A tryptophan on one of the target's strands is the landmark of this site, forming a hydrophobic patch with neighboring phenylalanines, with glutamates and lysines close by. The target is an SRPBCC domain-containing protein from Bacillota, and the design is an 86-residue minibinder. All structures and binding effects here are computed, and none is measured at the bench.

Target sequence: MNVQYRTDNTHAHQTISIDITSNTSHVFKLLGTTTGIKQWFPELSFEEEREGSRLVFDLGNGQYEYFNITSYEPNNHIAFTWAEGNVDFILEDKGDTITLTFKESLPYMFQAIAKDFTGWYFQIQSVKKLAETGQPLSKSDFDFESKSKEVEESLK

Starting binder: MSEEEERKKRILYTNMLEFIESLAELAEERFIPYIPFPNVKRNMAKALRAIEELGDEEAKEEFIRKFEYLRENGIIMFTLEDLEEE

Here is the predicted structure of the unmutated complex.
């Protein structure tokens, strides 16, 4: 698993590359379908599973946020907006394994960047575990505070 | 303002106060609401405006306390001033 942080004049960037013992079809269903995504991110659903449609973030109590699906290439690539930023999931078939590359870009007005990067770092590991074992990553197996601090230092 | 309008406003901010209280638990449980929430921001502003229009000082104090808890813990990234400009 490789993680890189980069900043430019307008945005901070996180790139996570992780190998998964699975196939692109299986992992893509976990990322790009309502049934799949709810297994690791239960607050999310798709209005339609296609480019140009929206992802729905159900925050409870009748509160919703919406993200635009900017790319939807079955087995290869899904991307959507994330507030004023964006996320990309890129799948590469390696034979016995696949590589998932996750890219996140957040504008500096997004004041909690390190925490959001840390949250997605957790979720990507959860996708790997779910794909390989049928169970998402447990919150108790992840030191959020330690990782968030590391991310903050890497973004300085 | 009609009684119907007043009732709708009280329901609006009562529901928002319940949401604000639950959002901290969601953030910790799921590691997820660390993003700007434009619809939440707009709806919080509507609720605060309804509280102020009805002069419900107890609800206003509760709103501010719960809102500042979310902000101090990095769960939301906008201020009370930002809500007033919405």
């Amino acid at each position: 698993m490789n993680v890189q942080y980069r900043t430019d004049n307008t945005h901070a960037h996180q790139t996570i590359s992780i190998d998964i013992t699975s196939n692109t079809s299986h992992v893509f269903k976990l990322l790009g379908t309502t049934t799949g995504i709810k297994q690791w991110f239960p607050e999310l659903s798709f209005e339609e599973e296609r480019e140009g449609s929206r992802l729905v973030f159900d925050l409870g109590n009748g509160q919703y946020e919406y993200f635009n699906i900017t790319s939807y290439e079955p087995n290869n690539h899904i991307a959507f907006t994330w507030a004023e930023g964006n996320v990309d999931f890129i799948l590469e078939d390696k034979g016995d394994t696949i590589t998932l590359t996750f890219k996140e870009s957040l504008p500096y007005m997004f004041q909690a960047i390190a925490k959001d990067f840390t949250g997605w770092y957790f979720q990507i590991q959860s996708v790997k575990k779910l794909a390989e074992t049928g169970q998402p990553l447990s919150k108790s197996d992840f030191d959020f505070e330690s990782k968030s601090k590391e991310v903050e230092e890497s973004l300085k | 303002m009609s009684e119907e309008e007043e009732r709708k406003k009280r329901i609006l901010y009562t529901n928002m106060l319940e949401f604000i209280e639950s959002l901290a638990e969601l953030a910790e449980e799921r590691f997820i609401p660390y993003i700007p929430f434009p619809n939440v921001k707009r709806n919080m502003a509507k609720a605060l405006r309804a509280i102020e229009e009805l002069g419900d000082e107890e609800a206003k104090e509760e709103f501010i306390r719960k809102f500042e808890y979310l902000r101090e813990n990095g769960i939301i990234m906008f201020t009370l001033e930002d809500l007033e400009e919405e």

The binder lays the loop after its first helix across the patch, with its Ile35 against target Phe57, Phe67, Trp82 and Ala83. Its first helix rests on target Leu59, Asn61 and Gln63, and the start of its second helix hydrogen-bonds to target Glu65. Every mutation is made in the binder, on the best version so far, which I call the working design.

Round 1 combines F19L and I35K, and predicted affinity is much lower. Binder Phe19 normally covers target Leu59, Asn61 and Gln63, while binder Ile35 occupies the aromatic patch. The mutant cannot be placed reliably, so its contacts are unknown. Burying a lysine's charge among aromatic rings is a plausible cost, though the smaller residue at 19 may contribute.

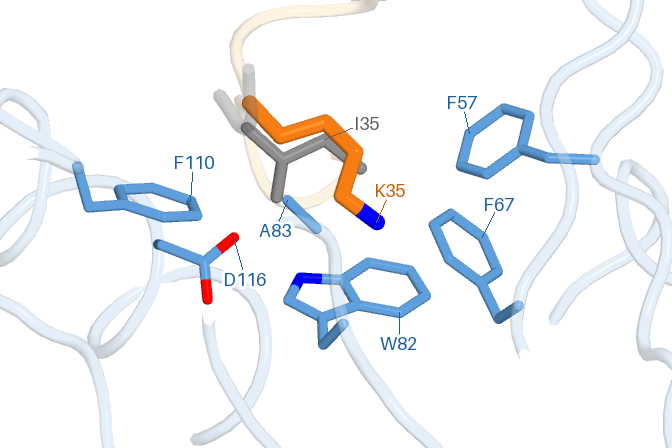
I35K beside target Phe57, Phe67 and Trp82, with the old side chain gray, the new one orange and target residues blue. Each close-up shows one of several predicted models, with close polar atoms joined by dashes; the text follows the consensus of the predictions, so the two can differ.

Round 2, F37N with M77S, also gives much lower predicted affinity. Binder loop residue 37 keeps target Glu65 but lets go of Leu59. Binder Met77, in a later loop, lies against target Phe110 and Gln111, whereas serine only grazes Gln111. Both swaps remove nonpolar surface, which probably explains the drop.

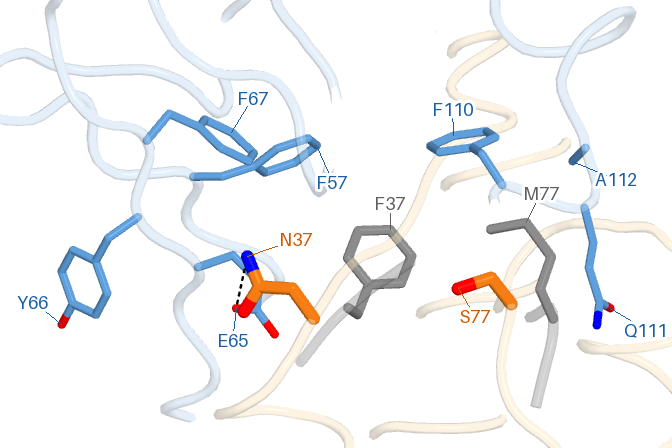
F37N and M77S with target Glu65, Phe110 and Gln111.

With R30Y and N39Y in round 3, predicted affinity is lower. Binder Arg30, in the main loop, forms a salt bridge with target Glu43 and a hydrogen bond to the Trp40 backbone. Tyrosine gives these up to lean on target Lys139. In the second helix, binder Tyr39 gains packing against target Tyr66 but loses asparagine's bond to the Tyr64 backbone. The new packing apparently cannot repay the lost polar interactions.

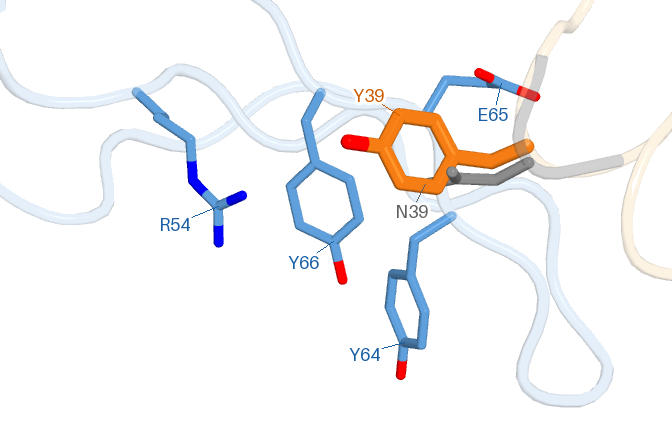
N39Y beside target Tyr64, Glu65 and Tyr66.

Round 4 tries R30K and F31G, and predicted affinity comes out lower. Lysine preserves the charge but not the salt bridge to target Glu43. Next along the loop, binder Phe31 sits among target Phe122, Lys139, Phe142 and Phe144, while glycine merely brushes Phe144. Either loss could be responsible.

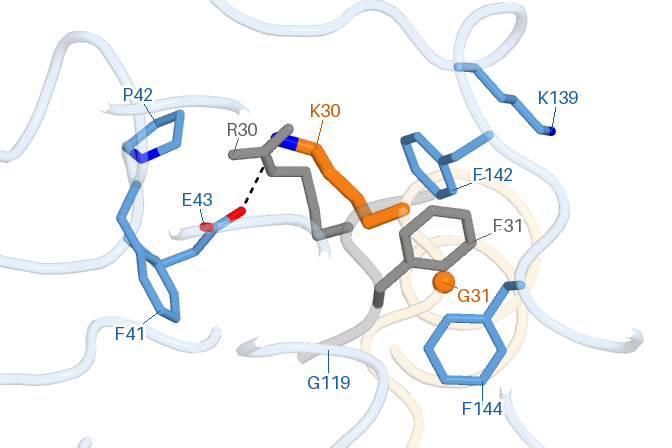
R30K and F31G with target Glu43, Lys139, Phe142 and Phe144.

Round 5 puts E18L and F19R into the first helix, for a much lower predicted affinity. Binder residue 18, previously a marginal contact, gains a backbone hydrogen bond to target Asn61. Binder Arg19 bonds to target Asn61 and Gln63 but no longer covers Leu59, and binder Asn43 loses its bond to target Gln63. My inference is that the phenyl ring's packing is worth more than the added hydrogen bonds.

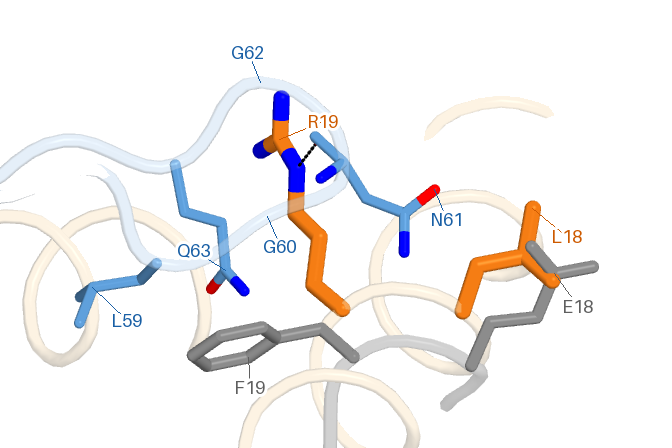
E18L and F19R beside target Leu59, Asn61 and Gln63.

In round 6, I32H and P36F leave predicted affinity far lower. Binder Ile32 contacts target Phe41 and Phe57. Histidine leaves Phe57, reaches target Trp82, Gly119 and Trp120, and hydrogen-bonds to Asp116. Meanwhile, binder Phe36 loses proline's fit against target Ala83 and Phe110. Burying a polar ring may be expensive, as may removing a proline that stiffens the loop.

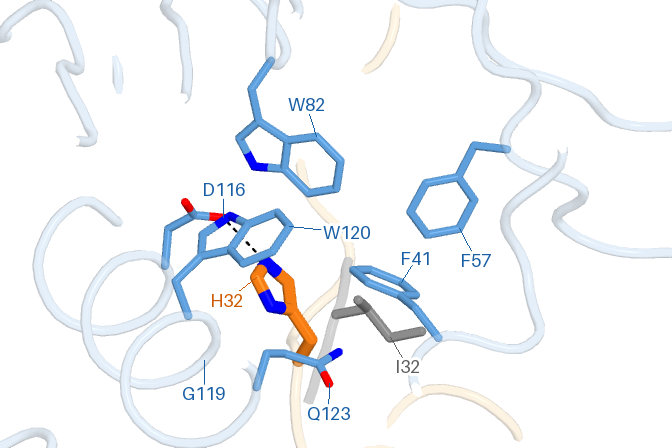
I32H among target Phe41, Phe57, Trp82 and Asp116.

Round 7 pairs E6R with Y34I, and predicted affinity is higher, so both enter the working design. Binder residue 6, in the first helix, has no persistent contact in either form. In the loop, binder Tyr34 rests on target Lys115 and Asp116, while isoleucine only skims these and their neighbors. The contacts do not explain the gain, and neither mutation can be credited alone.

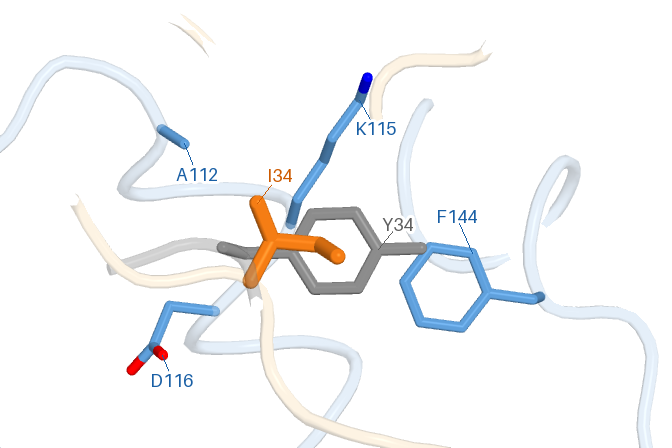
Y34I near target Ala112, Lys115 and Asp116.

Round 8 tests F31G by itself, and predicted affinity is lower. The binder ring's packing against target Phe122, Phe142 and Phe144 disappears. Binder Ile32 and Pro33 pick up part of that surface, but binder Ile35 loses target Trp82. This suggests that a side chain at 31 both fills space and helps seat the loop.

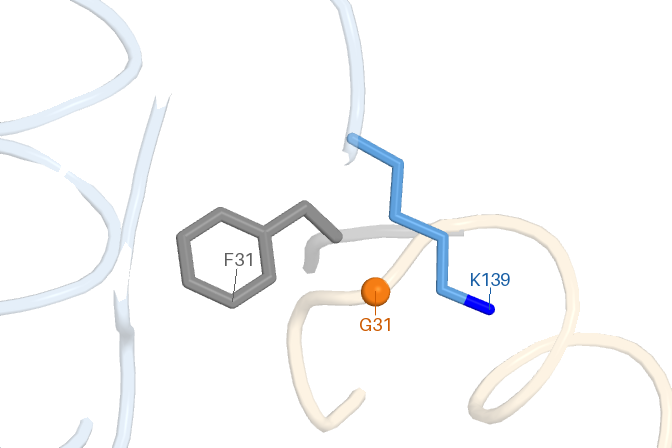
F31G near target Lys139, with the old binder laid onto the new pose.

Round 9 brings E18Y and V40Y, with much lower predicted affinity. Binder residue 18 still hardly reaches target Asn61. In the second helix, binder Tyr40 keeps the backbone bond to target Glu65 and adds contact with Leu59, but binder Ile35 parts from target Trp82 and Phe110. The added bulk may push the loop out of position.

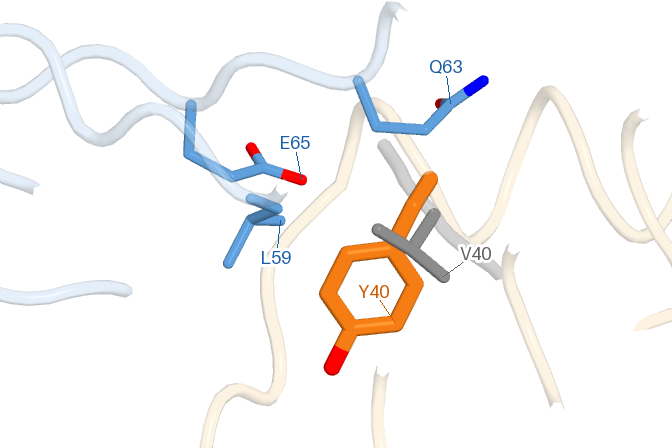
V40Y beside target Leu59, Gln63 and Glu65.

Round 10 makes the single mutation I34Q. Predicted affinity is higher, and the working design takes it. Glutamine settles against target Ala112 and Lys115, which isoleucine only skims, and binder Ala27 gains a backbone hydrogen bond to target Lys139. A flexible polar side chain plausibly suits this charged edge better than isoleucine or the original tyrosine ring.

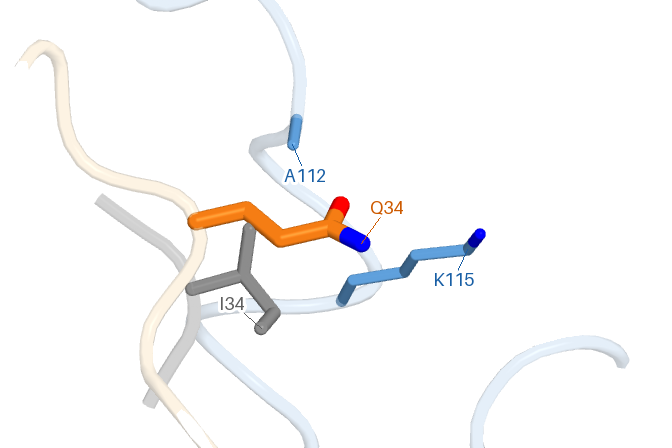
I34Q with target Ala112 and Lys115.

For R30L and I35M in round 11, predicted affinity is much lower. Binder Leu30 touches target Glu43 but cannot form arginine's salt bridge. Binder Met35 retains most of the hydrophobic patch, missing target Phe110, and the backbone bonds from binder Ala27 and Glu28 to target Lys139 are lost. Both the missing charge and the altered shape could matter.

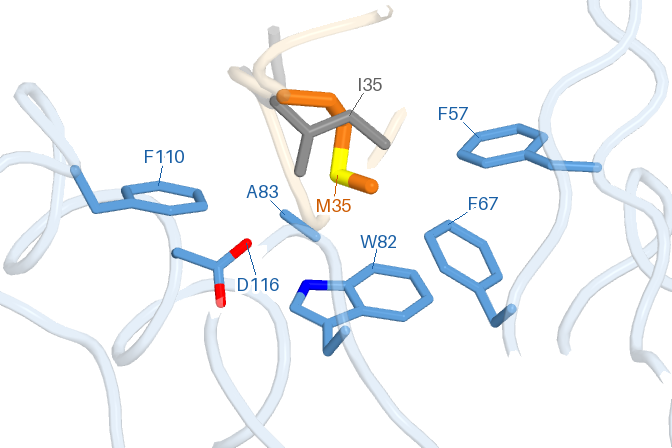
I35M among target Phe57, Phe67, Trp82 and Phe110.

Round 12 tries F31I, and predicted affinity is essentially unchanged, so the working design keeps phenylalanine. Isoleucine still meets target Phe122, Lys139 and Phe144, though not Phe142. Taken with the glycine result, this implies that the position needs hydrophobic bulk, which need not be aromatic.

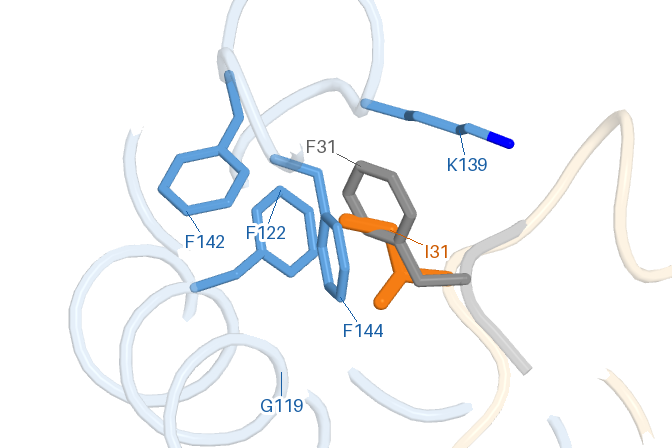
F31I among target Phe122, Lys139, Phe142 and Phe144.

Round 13 introduces L26R and P38H, and predicted affinity ends up far lower. In the first helix, binder Leu26 by now only grazes target Glu43, and arginine bonds to the target's Leu59 backbone. Binder His38 trades proline's packing on target Glu65 for a backbone hydrogen bond, while binder Pro33 loses target Phe57 and Trp82. Proline suits the start of a helix, so replacing it may unsettle the preceding loop.

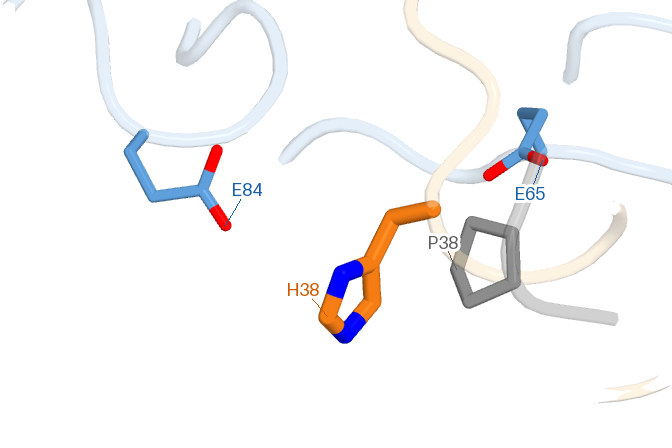
P38H near target Glu65 and Glu84.

E28R and N39L, in round 14, yield much lower predicted affinity. At the end of the first helix, binder residue 28 loses its backbone bond to target Lys139, perhaps because the positive charges repel. Binder Leu39, like the earlier tyrosine, gains target Tyr66 but forfeits the bond to the Tyr64 backbone. That again hints at a role for asparagine's amide, without isolating it.

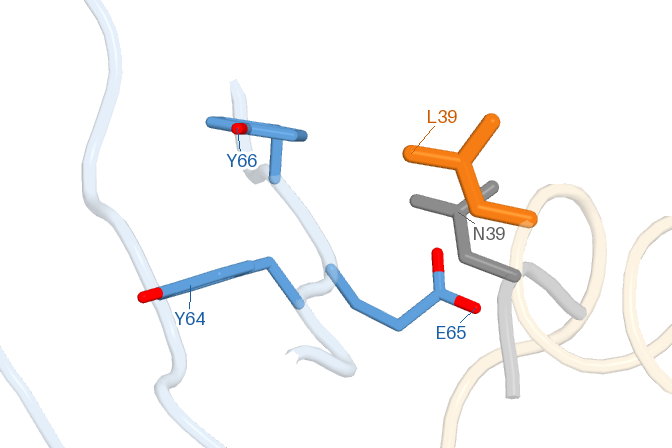
N39L beside target Tyr64, Glu65 and Tyr66.

Round 15 combines E18D and R30H, and predicted affinity is much lower. Binder residue 18 remains at the fringe of target Asn61. Binder His30 holds no lasting contact, where arginine engages target Pro42 and Glu43. Histidine is shorter and mostly neutral, making the lost salt bridge the likelier cause.

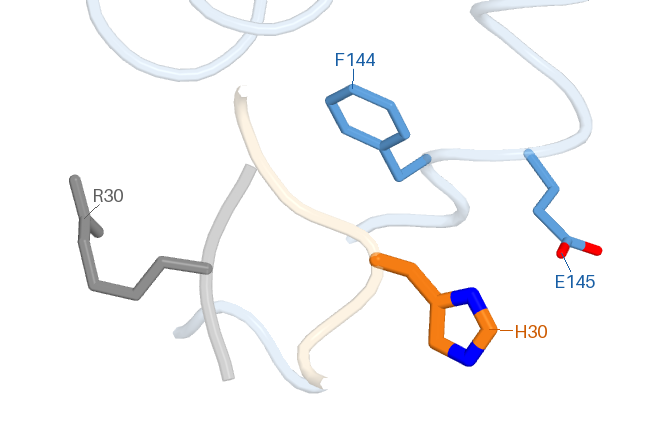
R30H with target Phe144 and Glu145, the old binder laid onto the new pose.

In round 16, I32L and G74E give higher predicted affinity, and both are kept. Binder Ile32 has no stable contact by this stage, whereas leucine reaches target Phe57. Binder Glu74, in the loop after the third helix, forms a salt bridge with target Lys115 where glycine offers nothing. Either addition may outweigh binder Gln34's loss of target Ala112.

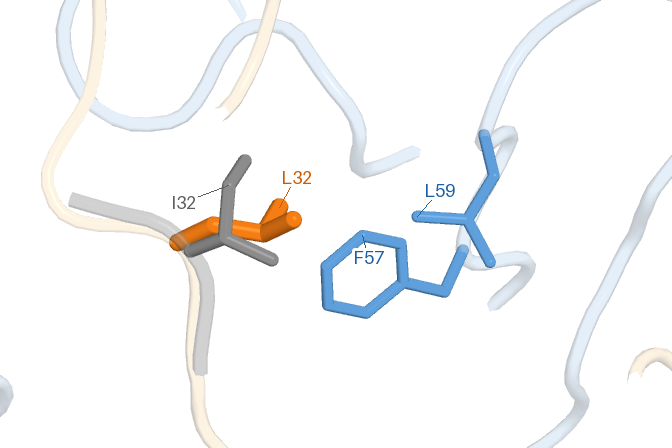
I32L beside target Phe57 and Leu59.

Round 17 places M16Q and L23R in the first helix, and predicted affinity is far lower. Binder Gln16 turns a faint contact with target Gln63 into a hydrogen bond, and binder residue 23 still only brushes target Leu59. However, binder Leu32 and Pro33 lose target Phe57, and binder Ile35 loses target Ala83. A charge beside the hydrophobic patch may disturb the loop.

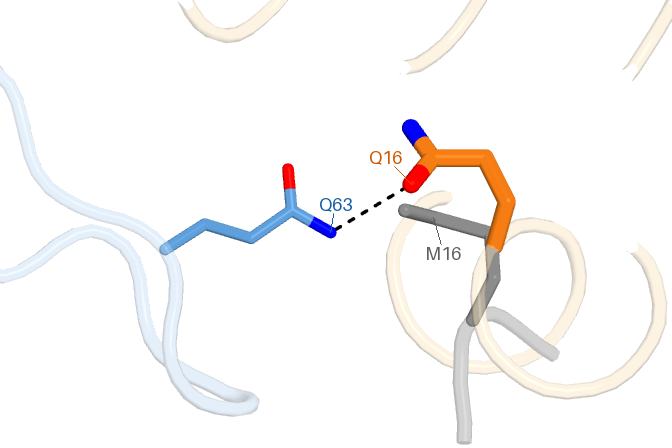
M16Q with target Gln63.

The best design overall is the one from round 16, carrying E6R, I32L, Y34Q and G74E relative to the start. Its predicted affinity is much higher than the starting binder's, and its interface is modelled with confidence.

Final binder: MSEEERRKKRILYTNMLEFIESLAELAEERFLPQIPFPNVKRNMAKALRAIEELGDEEAKEEFIRKFEYLRENEIIMFTLEDLEEE

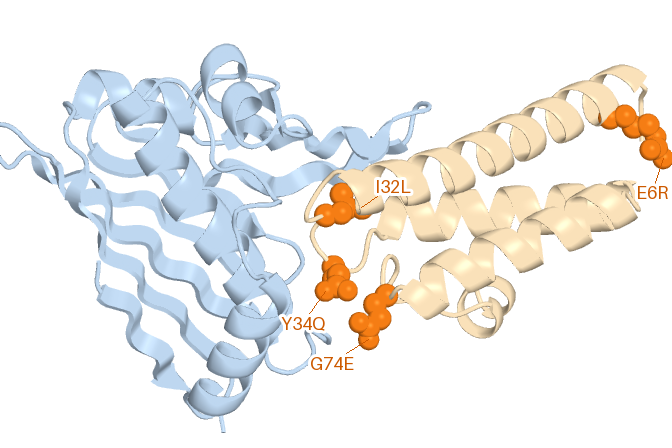
The final complex, with the target pale blue, the binder pale orange and side chains that differ from the start as orange spheres.

For this target, the predictions favor a hydrophobic binder loop seated on target Phe57, Phe67 and Trp82. In the binder, that means Leu32, Pro33 and Ile35 at the center, phenylalanine or isoleucine at 31, and Phe19 and Phe37 covering target Leu59, with the binder's Pro36 and Pro38 probably holding the shape. Around that core they favor matched polar groups: binder Arg30 for target Glu43, binder Gln34 and Glu74 for target Lys115, and binder Asn39 for the target's Tyr64 backbone and Glu65. Only binder positions 31 and 34 are tested alone, so the other preferences are less certain.

The predictions argue against putting charge in or beside the hydrophobic patch, stripping the side chain from binder position 31, replacing its Arg30 or crowding its position 40. Be wary, too, of a new hydrogen bond at the rim that comes with lost packing in the loop, since that trade repeatedly accompanies lower predicted affinity.